Substitutions in a nanobody against an ArnR1-like winged helix-turn-helix protein

The target is an ArnR1-like winged helix-turn-helix domain-containing protein from Sulfolobaceae.

Target sequence: MSRKRNRMEIIANILEECKGGIKKTRLMYKTNLSYRLFCKYTRLLEKKGLITFVDNEYRLTAKGYDYLNRVKEYINLLKKLKEMRESLEDLKDEKQLIKR

Starting nanobody, numbered sequentially along the chain: QVQLVESGGGSVQAGGSLRLSCAASGRTYSIDDMAWFRQAPGKERENVAVIDLEIDETYYAESVKGRFTISRDNAKNTVYLQMNSLKPEDTAVYYCAAADDPADNIYDPNEYDYWGQGTQVTVSS

In silico complex, binder last:
Amino acid sequence: MSRKRNRMEIIANILEECKGGIKKTRLMYKTNLSYRLFCKYTRLLEKKGLITFVDNEYRLTAKGYDYLNRVKEYINLLKKLKEMRESLEDLKDEKQLIKR
Amino acid sequence: QVQLVESGGGSVQAGGSLRLSCAASGRTYSIDDMAWFRQAPGKERENVAVIDLEIDETYYAESVKGRFTISRDNAKNTVYLQMNSLKPEDTAVYYCAAADDPADNIYDPNEYDYWGQGTQVTVSS
Repeated sequence: MSRKRNRMEIIANILEECKGGIKKTRLMYKTNLSYRLFCKYTRLLEKKGLITFVDNEYRLTAKGYDYLNRVKEYINLLKKLKEMRESLEDLKDEKQLIKR
Repeated sequence: QVQLVESGGGSVQAGGSLRLSCAASGRTYSIDDMAWFRQAPGKERENVAVIDLEIDETYYAESVKGRFTISRDNAKNTVYLQMNSLKPEDTAVYYCAAADDPADNIYDPNEYDYWGQGTQVTVSS
């Protein structure tokens, strides 16, 4: 069973694999992208200055490292928001107003 | 959620032209791909054209290349299908479809999350 990744997940996957430098073919394999999506996103990320192609490898730029850290933080905050929302729904379902 | 409404279908003589429109409404900011599919009586639904909304790249079924053009109007969240040099075999119900997440196989109907109700195109000899 395979689920479609959203745009942010695809970008984060590519940037993460580019940390130590990676050859084009291996990057496509590791990210499990179709050729179309691989070409789309590597071109987009190069244009934005997040990755570069040097010595036959993709590598993160300084901007790329910074963006990846921010994306990871964003993903973590979304997870935390979801957990908080679920916790509040549990309280709402139990009929509240409890004082000690 | 996203709602898609097609318009512009009708009847034309072979060699004529029609322009279909698909108006998207709702939470459209997450739509990555939009497409036109068609289904003739007794046949399976088949892809006609796709546009990647992020990069404005377009893709076409071989049977319509050179005759059909997919395009968009950013101001109205509307996608168009310009159909020129129409043939009787283009007769079908045309559907607009949209995908929330990037589609791997853009020709596969299962990649698309939202569908319009369809608009009839009839091309007579």

Every structure and binding effect described here is computed, not measured.

How does the pair Asp101Gln and Ala103Tyr rate as a change to the starting binder?

Prediction: Harmful, most likely. In the starting design, these CDR3 residues make backbone hydrogen bonds, Asp101 to target Lys4 and Ala103 to target Arg36. The candidate cannot be placed reliably, so its new contacts are unknown. Tyrosine may be too bulky where the backbone runs so close to the target. The starting design remains the running best.

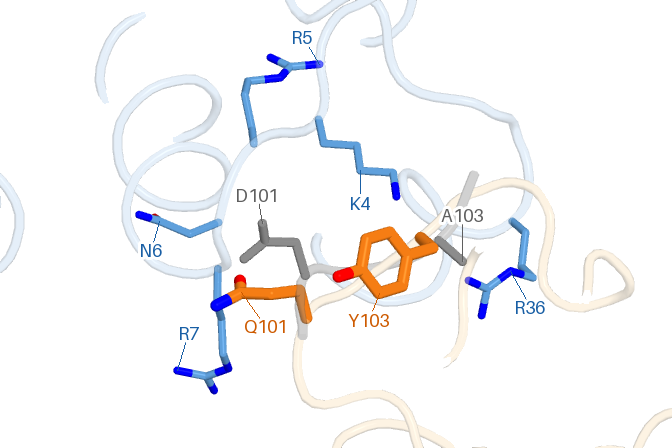
Asp101Gln and Ala103Tyr with target Lys4, Arg5, Asn6, Arg7 and Arg36, showing old side chains in gray, new ones in orange and target residues in blue. The close-ups each come from a single predicted structure, whose polar contacts are dashed; the discussion ignores those that don't recur across predictions.

How do Asp52Glu, Ile55Trp and Asp101Glu change binding to the target?

Prediction: They erode it severely. In CDR2, Asp52 forms salt bridges with target Arg36 and Lys40, and Ile55 rests against Lys40. No dependable binding position emerges for the candidate. Its charges are preserved, so the larger side chains may simply fit badly. All three substitutions are dropped.

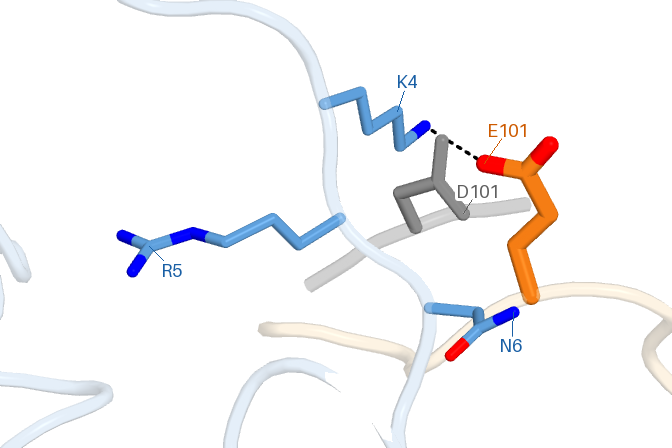
Asp101Glu beside target Lys4, Arg5 and Asn6.

Do Asp33Asn and Asp104Asn make this binder stickier?

Prediction: Yes, stickier. Asp104 in CDR3 hydrogen-bonds to target Ser34. Asn104 keeps that link, adds hydrogen bonds involving the backbone of target Asn32 and Ser34, and nestles against target Leu33 and Ser34. An amide can donate hydrogen bonds where a carboxylate only accepts them, which plausibly suits this loop. In CDR1, residue 33 merely grazes target Arg36 either way, while Asp32 gains a salt bridge to target Lys40. Both substitutions enter the running best.

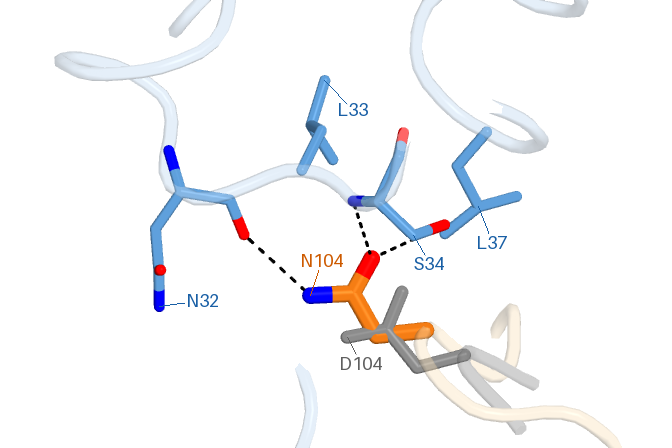
Asp104Asn beside target Asn32, Leu33, Ser34 and Leu37.

Would the binder bind better or worse after Asn104Asp and Ile106Pro?

Prediction: Much worse. Aspartate at 104 still touches and hydrogen-bonds to target Ser34 but gives up the backbone bonds. Pro106 lies against target Arg36 as isoleucine does, though its ring may strain CDR3. Binder Tyr59 loses Arg36 and Asp101 loses target Arg5, which a new hydrogen bond from Glu54 to target Tyr41 evidently does not offset. Neither substitution is kept.

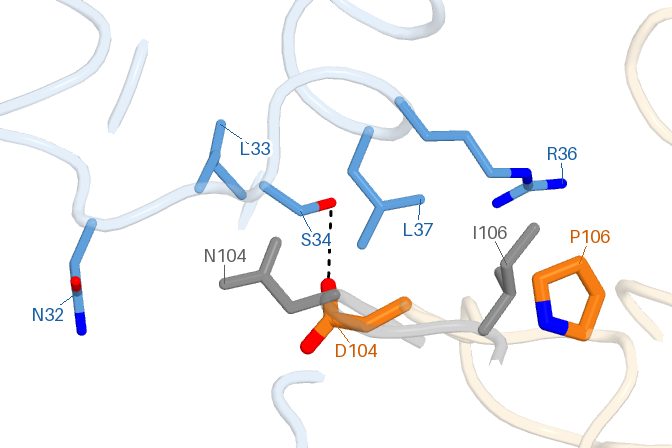
Asn104Asp and Ile106Pro with target Asn32, Leu33, Ser34, Arg36 and Leu37.

How do Pro102Asp and Asn104Asp rate as a modification?

Prediction: Very harmful, most likely. Pro102 in CDR3 sits on a partly hydrophobic patch of the target that includes Ile10 and Leu37. The candidate's placement is too uncertain to read, but a charge on that patch is probably costly, and the amide at 104 is gone too. The running best stands.

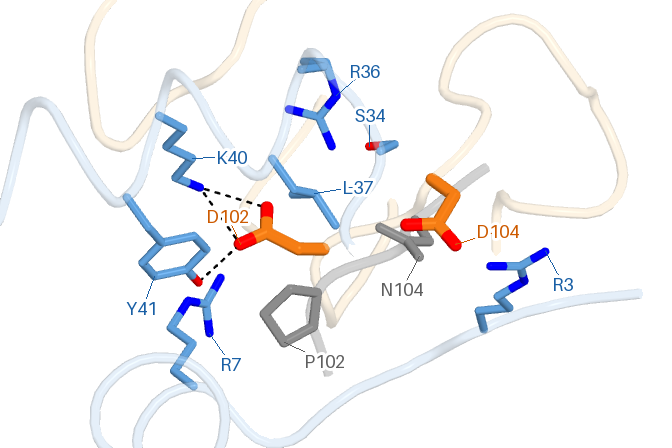
Pro102Asp and Asn104Asp with target Arg7, Ser34, Arg36, Leu37, Lys40 and Tyr41.

What do Ile31Leu and Asn33Glu do to binding?

Prediction: They boost it. Where Asn33 only brushes target Arg36, the longer, negatively charged Glu33 forms a salt bridge with it. That is the likelier source of the gain, since CDR1 residue 31 makes no lasting contact in either form. Binder Asp32 gives up its salt bridge to target Lys40. Both substitutions are carried forward.

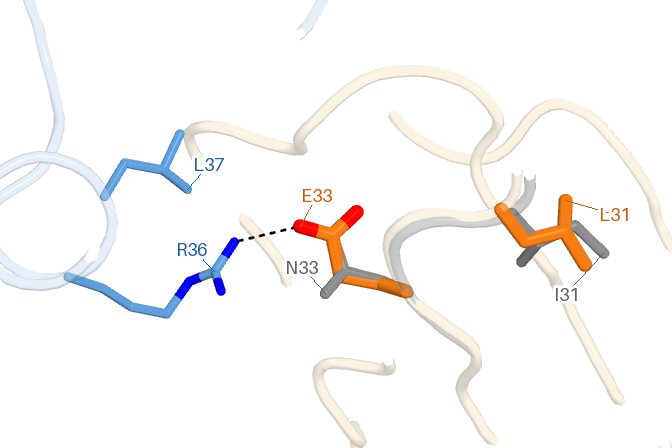
Asn33Glu and Ile31Leu with target Arg36 and Leu37.

Is the binder stickier with Ile55Val and Tyr59Leu?

Prediction: No, less sticky. Val55 still meets target Lys40, but Leu59 hardly reaches target Arg36, which Tyr59 lies against. A flat aromatic ring is a good partner for arginine, so its loss may explain the decline. The decline comes even though binder Asp32 regains Lys40 and Pro102 picks up target Tyr41. The pair is discarded.

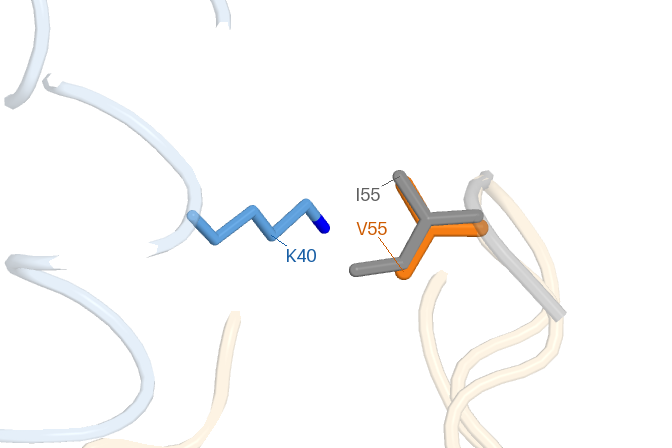
Ile55Val beside target Lys40.

Would binding be better or worse with Asp101Asn and Pro102Gly?

Prediction: Far worse. In the running best, Asp101 lies along target Lys4, Arg5 and Asn6, and Pro102 covers target Asn6, Arg7, Ile10 and Leu37. The candidate settles into no trustworthy arrangement. Glycine removes proline's nonpolar ring and its stiffness, and both may matter here. Neither substitution is retained.

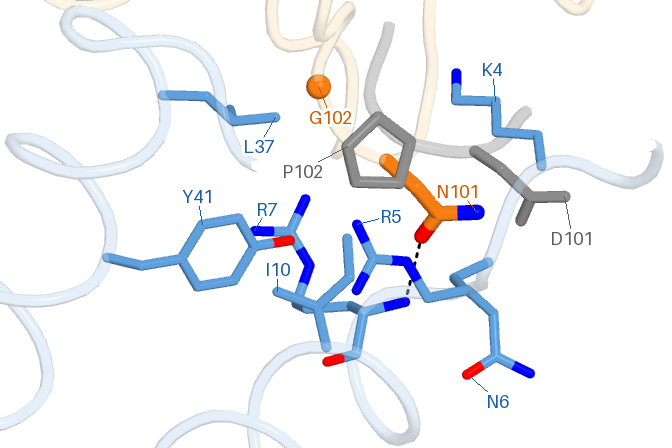
Asp101Asn and Pro102Gly with target Lys4, Arg5, Asn6, Arg7, Ile10 and Leu37.

What rating do Pro102His and Ala103Tyr earn?

Prediction: Strongly harmful, most likely. Two aromatic rings replace the small residues that meet target Ile10 and Leu37 and present a backbone hydrogen bond to target Arg36. Crowding is a reasonable guess, although the modelled complex is too doubtful to show it. The running best is unchanged.

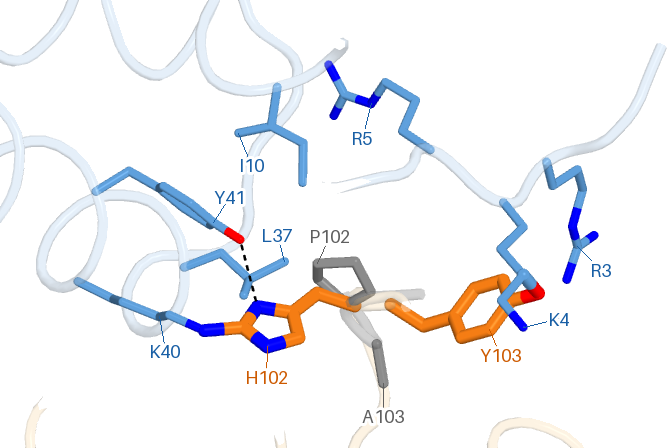
Pro102His and Ala103Tyr with target Lys4, Arg5, Ile10, Leu37, Lys40 and Tyr41.

How do Asp32Asn and Pro102Leu affect binding?

Prediction: They erode it sharply. Leu102 touches target Arg7, Ile10 and Tyr41 and forms a backbone hydrogen bond with target Arg5, but loses proline's contacts with target Asn6 and Leu37. Binder residue 32 loses its faint touch on target Lys40 and Tyr41, and Asp52 sits less snugly against Lys40. Hydrophobicity alone seems insufficient at 102, where proline's shape may count. Both substitutions are set aside.

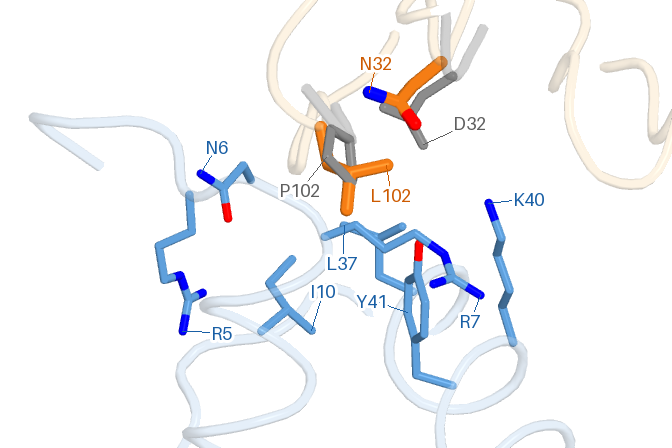
Pro102Leu and Asp32Asn with target Arg5, Asn6, Arg7, Ile10, Leu37, Lys40 and Tyr41.

Do Asp32Asn, Asp101Pro and Asn110Ser make the binder stickier?

Prediction: Yes, stickier. Pro101 keeps aspartate's backbone hydrogen bond to target Lys4 and its contacts with Lys4, Arg5 and Asn6. Binder Asn32 and CDR3 Ser110 have no stable contact. Glu33 settles against target Arg36, while Pro102 loses target Arg7. These small shifts do not clearly explain the gain, though a second proline may hold CDR3 in its bound shape. All three join the running best. Since Asp32Asn is tolerated here, Pro102Leu looks the likelier cause of the previous decline.

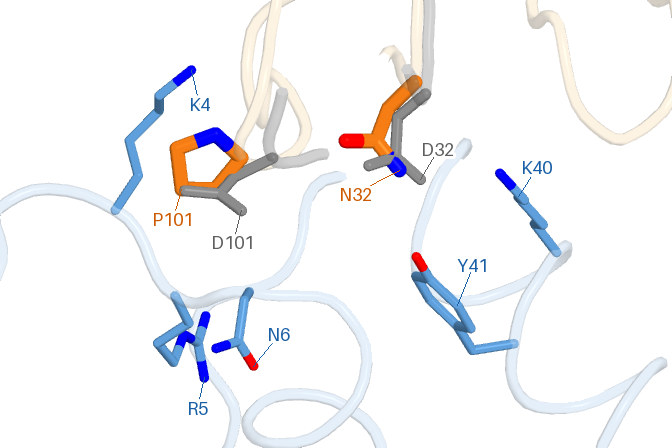
Asp101Pro and Asp32Asn with target Lys4, Arg5, Asn6, Lys40 and Tyr41.

Would the binder do better or worse after Glu33Asp, Asn104Gly and Asp113Glu?

Prediction: Much worse. Asp33 keeps the salt bridge to target Arg36 but not glutamate's close fit. Gly104 loses asparagine's hydrogen bonds to target Asn32 and Ser34. In CDR3, Glu113 drops the salt bridge that Asp113 makes with target Lys4. Binder Glu111 takes over that bridge and Glu54 gains target Arg7 and Tyr41 contacts, but Pro101 loses its bond to Lys4 and Tyr59 leaves Arg36. The damage appears widespread, and nothing is carried forward.

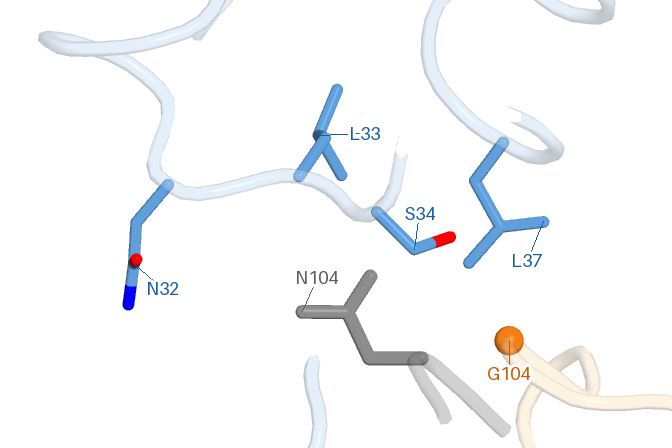
Asn104Gly beside target Asn32, Leu33, Ser34 and Leu37.

How does the combination of Glu54Pro, Ser110Gly and Asp113Pro rate?

Prediction: Very harmful, most likely. Glu54 in CDR2 forms salt bridges with target Arg7 and Lys40, and Asp113 with target Lys4. The candidate has no credible docked position. Prolines cannot supply those charges and may also distort the loops. The running best stays as it is.

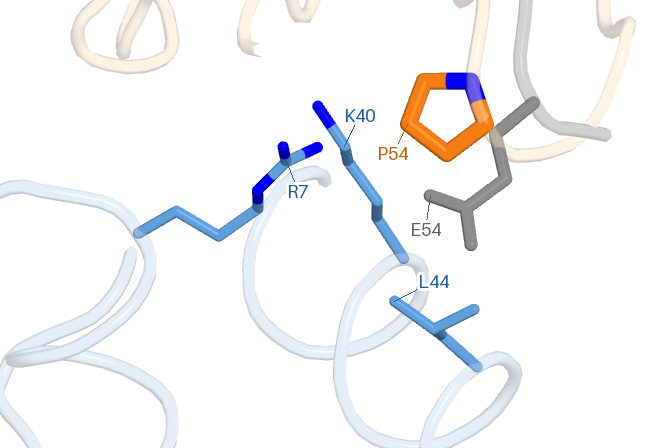
Glu54Pro beside target Arg7, Lys40 and Leu44.

What happens to binding with Asp52Phe, Ile55Tyr and Glu111Pro?

Prediction: It erodes badly. Phenylalanine cannot replace the salt bridges from Asp52 to target Arg36 and Lys40, and tyrosine adds bulk beside Lys40. Proline may also disturb the backbone hydrogen bond from residue 111 to target Lys4. These are inferences, because the candidate's position on the target is unresolved. It is dropped.

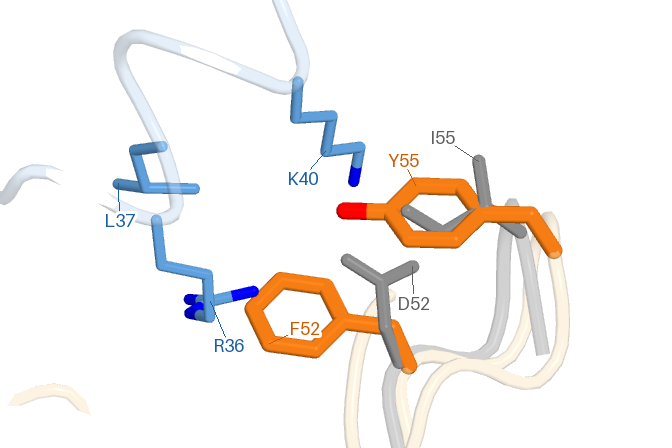
Asp52Phe and Ile55Tyr, overlaid on the earlier design's pose, with target Arg36, Leu37 and Lys40.

Do Asp52Gln, Tyr59Asp and Asn104His leave the binder stickier?

Prediction: No, far less sticky. The substitutions remove the charge that pairs with target Arg36 and Lys40, the ring against Arg36, and the amide at target Asn32 and Ser34. With no reliable model of the complex, the blame cannot be divided, but an acid at 59 apparently does not compensate. None is kept.

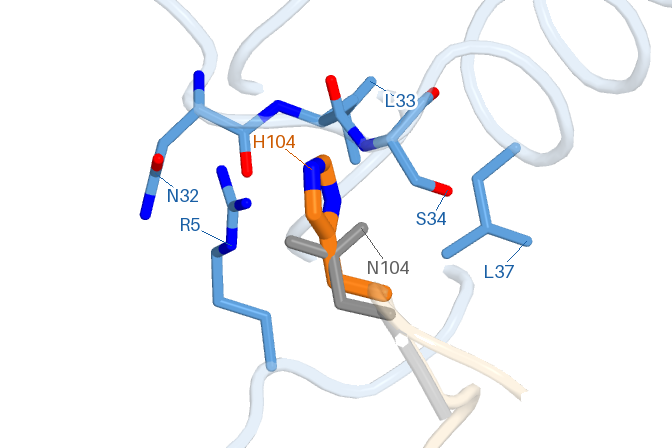
Asn104His, overlaid on the earlier design's pose, with target Asn32, Leu33, Ser34 and Leu37.

Would the binder bind better or worse after Glu33Asp and Asp113Tyr?

Prediction: Far worse. The shorter Asp33 again keeps its salt bridge to target Arg36 without lying against it. Tyr113 makes no lasting contact, and although binder Glu111 picks up the salt bridge to target Lys4, Pro101 loses its hydrogen bond to Lys4 and its contact with target Asn6. The echo of the candidate containing Asp113Glu suggests that Asp113 helps position Lys4, though both candidates also carry Glu33Asp. The pair is discarded.

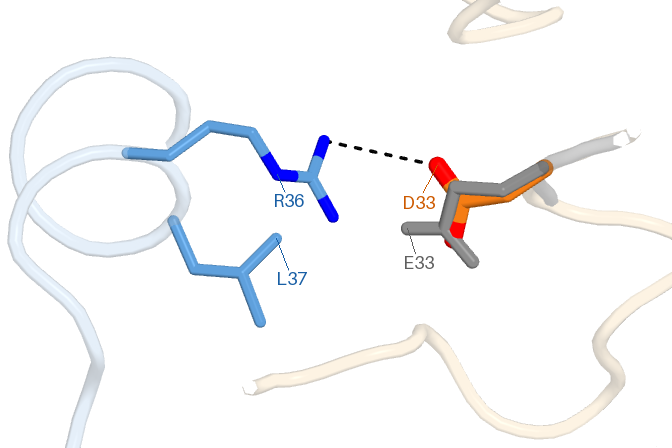
Glu33Asp beside target Arg36 and Leu37.

Which design is best overall?

Prediction: The one carrying Ile31Leu, Asp32Asn, Asp33Glu, Asp101Pro, Asp104Asn and Asn110Ser. It is expected to bind far better than the starting nanobody, and its interface is modelled with confidence.

Final sequence: QVQLVESGGGSVQAGGSLRLSCAASGRTYSLNEMAWFRQAPGKERENVAVIDLEIDETYYAESVKGRFTISRDNAKNTVYLQMNSLKPEDTAVYYCAAADPPANNIYDPSEYDYWGQGTQVTVSS

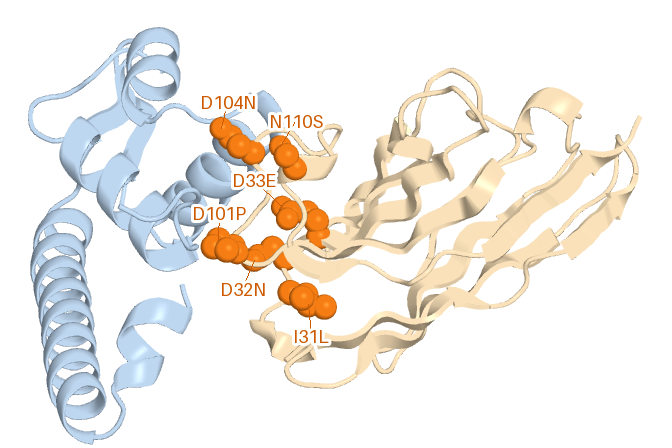
The whole final complex, with the target in pale blue, the binder in pale orange and side chains that differ from the start as orange spheres.

What does this target want from a binder?

The predictions favor acidic side chains facing its basic residues: Glu33 at target Arg36, Asp52 at Arg36 and Lys40, Glu54 at Arg7 and Lys40, and Asp113 at Lys4. Around those salt bridges, they favor binder Tyr59 and Ile106 against Arg36, and Ile55 against Lys40.

In CDR3, they favor compact, rigid prolines at 101 and 102, the first along target Lys4 to Asn6 and the second against Asn6 and Ile10. Binder Asn104 supplies an amide for the target loop from Asn32 to Ser34, while Ala103 and Glu111 bond through their backbones to target Arg36 and Lys4, respectively.

They disfavor replacing Pro102 or Asn104, putting aromatic bulk at 55 or 103, and removing or resizing the acids that form salt bridges. Because every candidate changes several residues at once, each single-position preference remains an inference.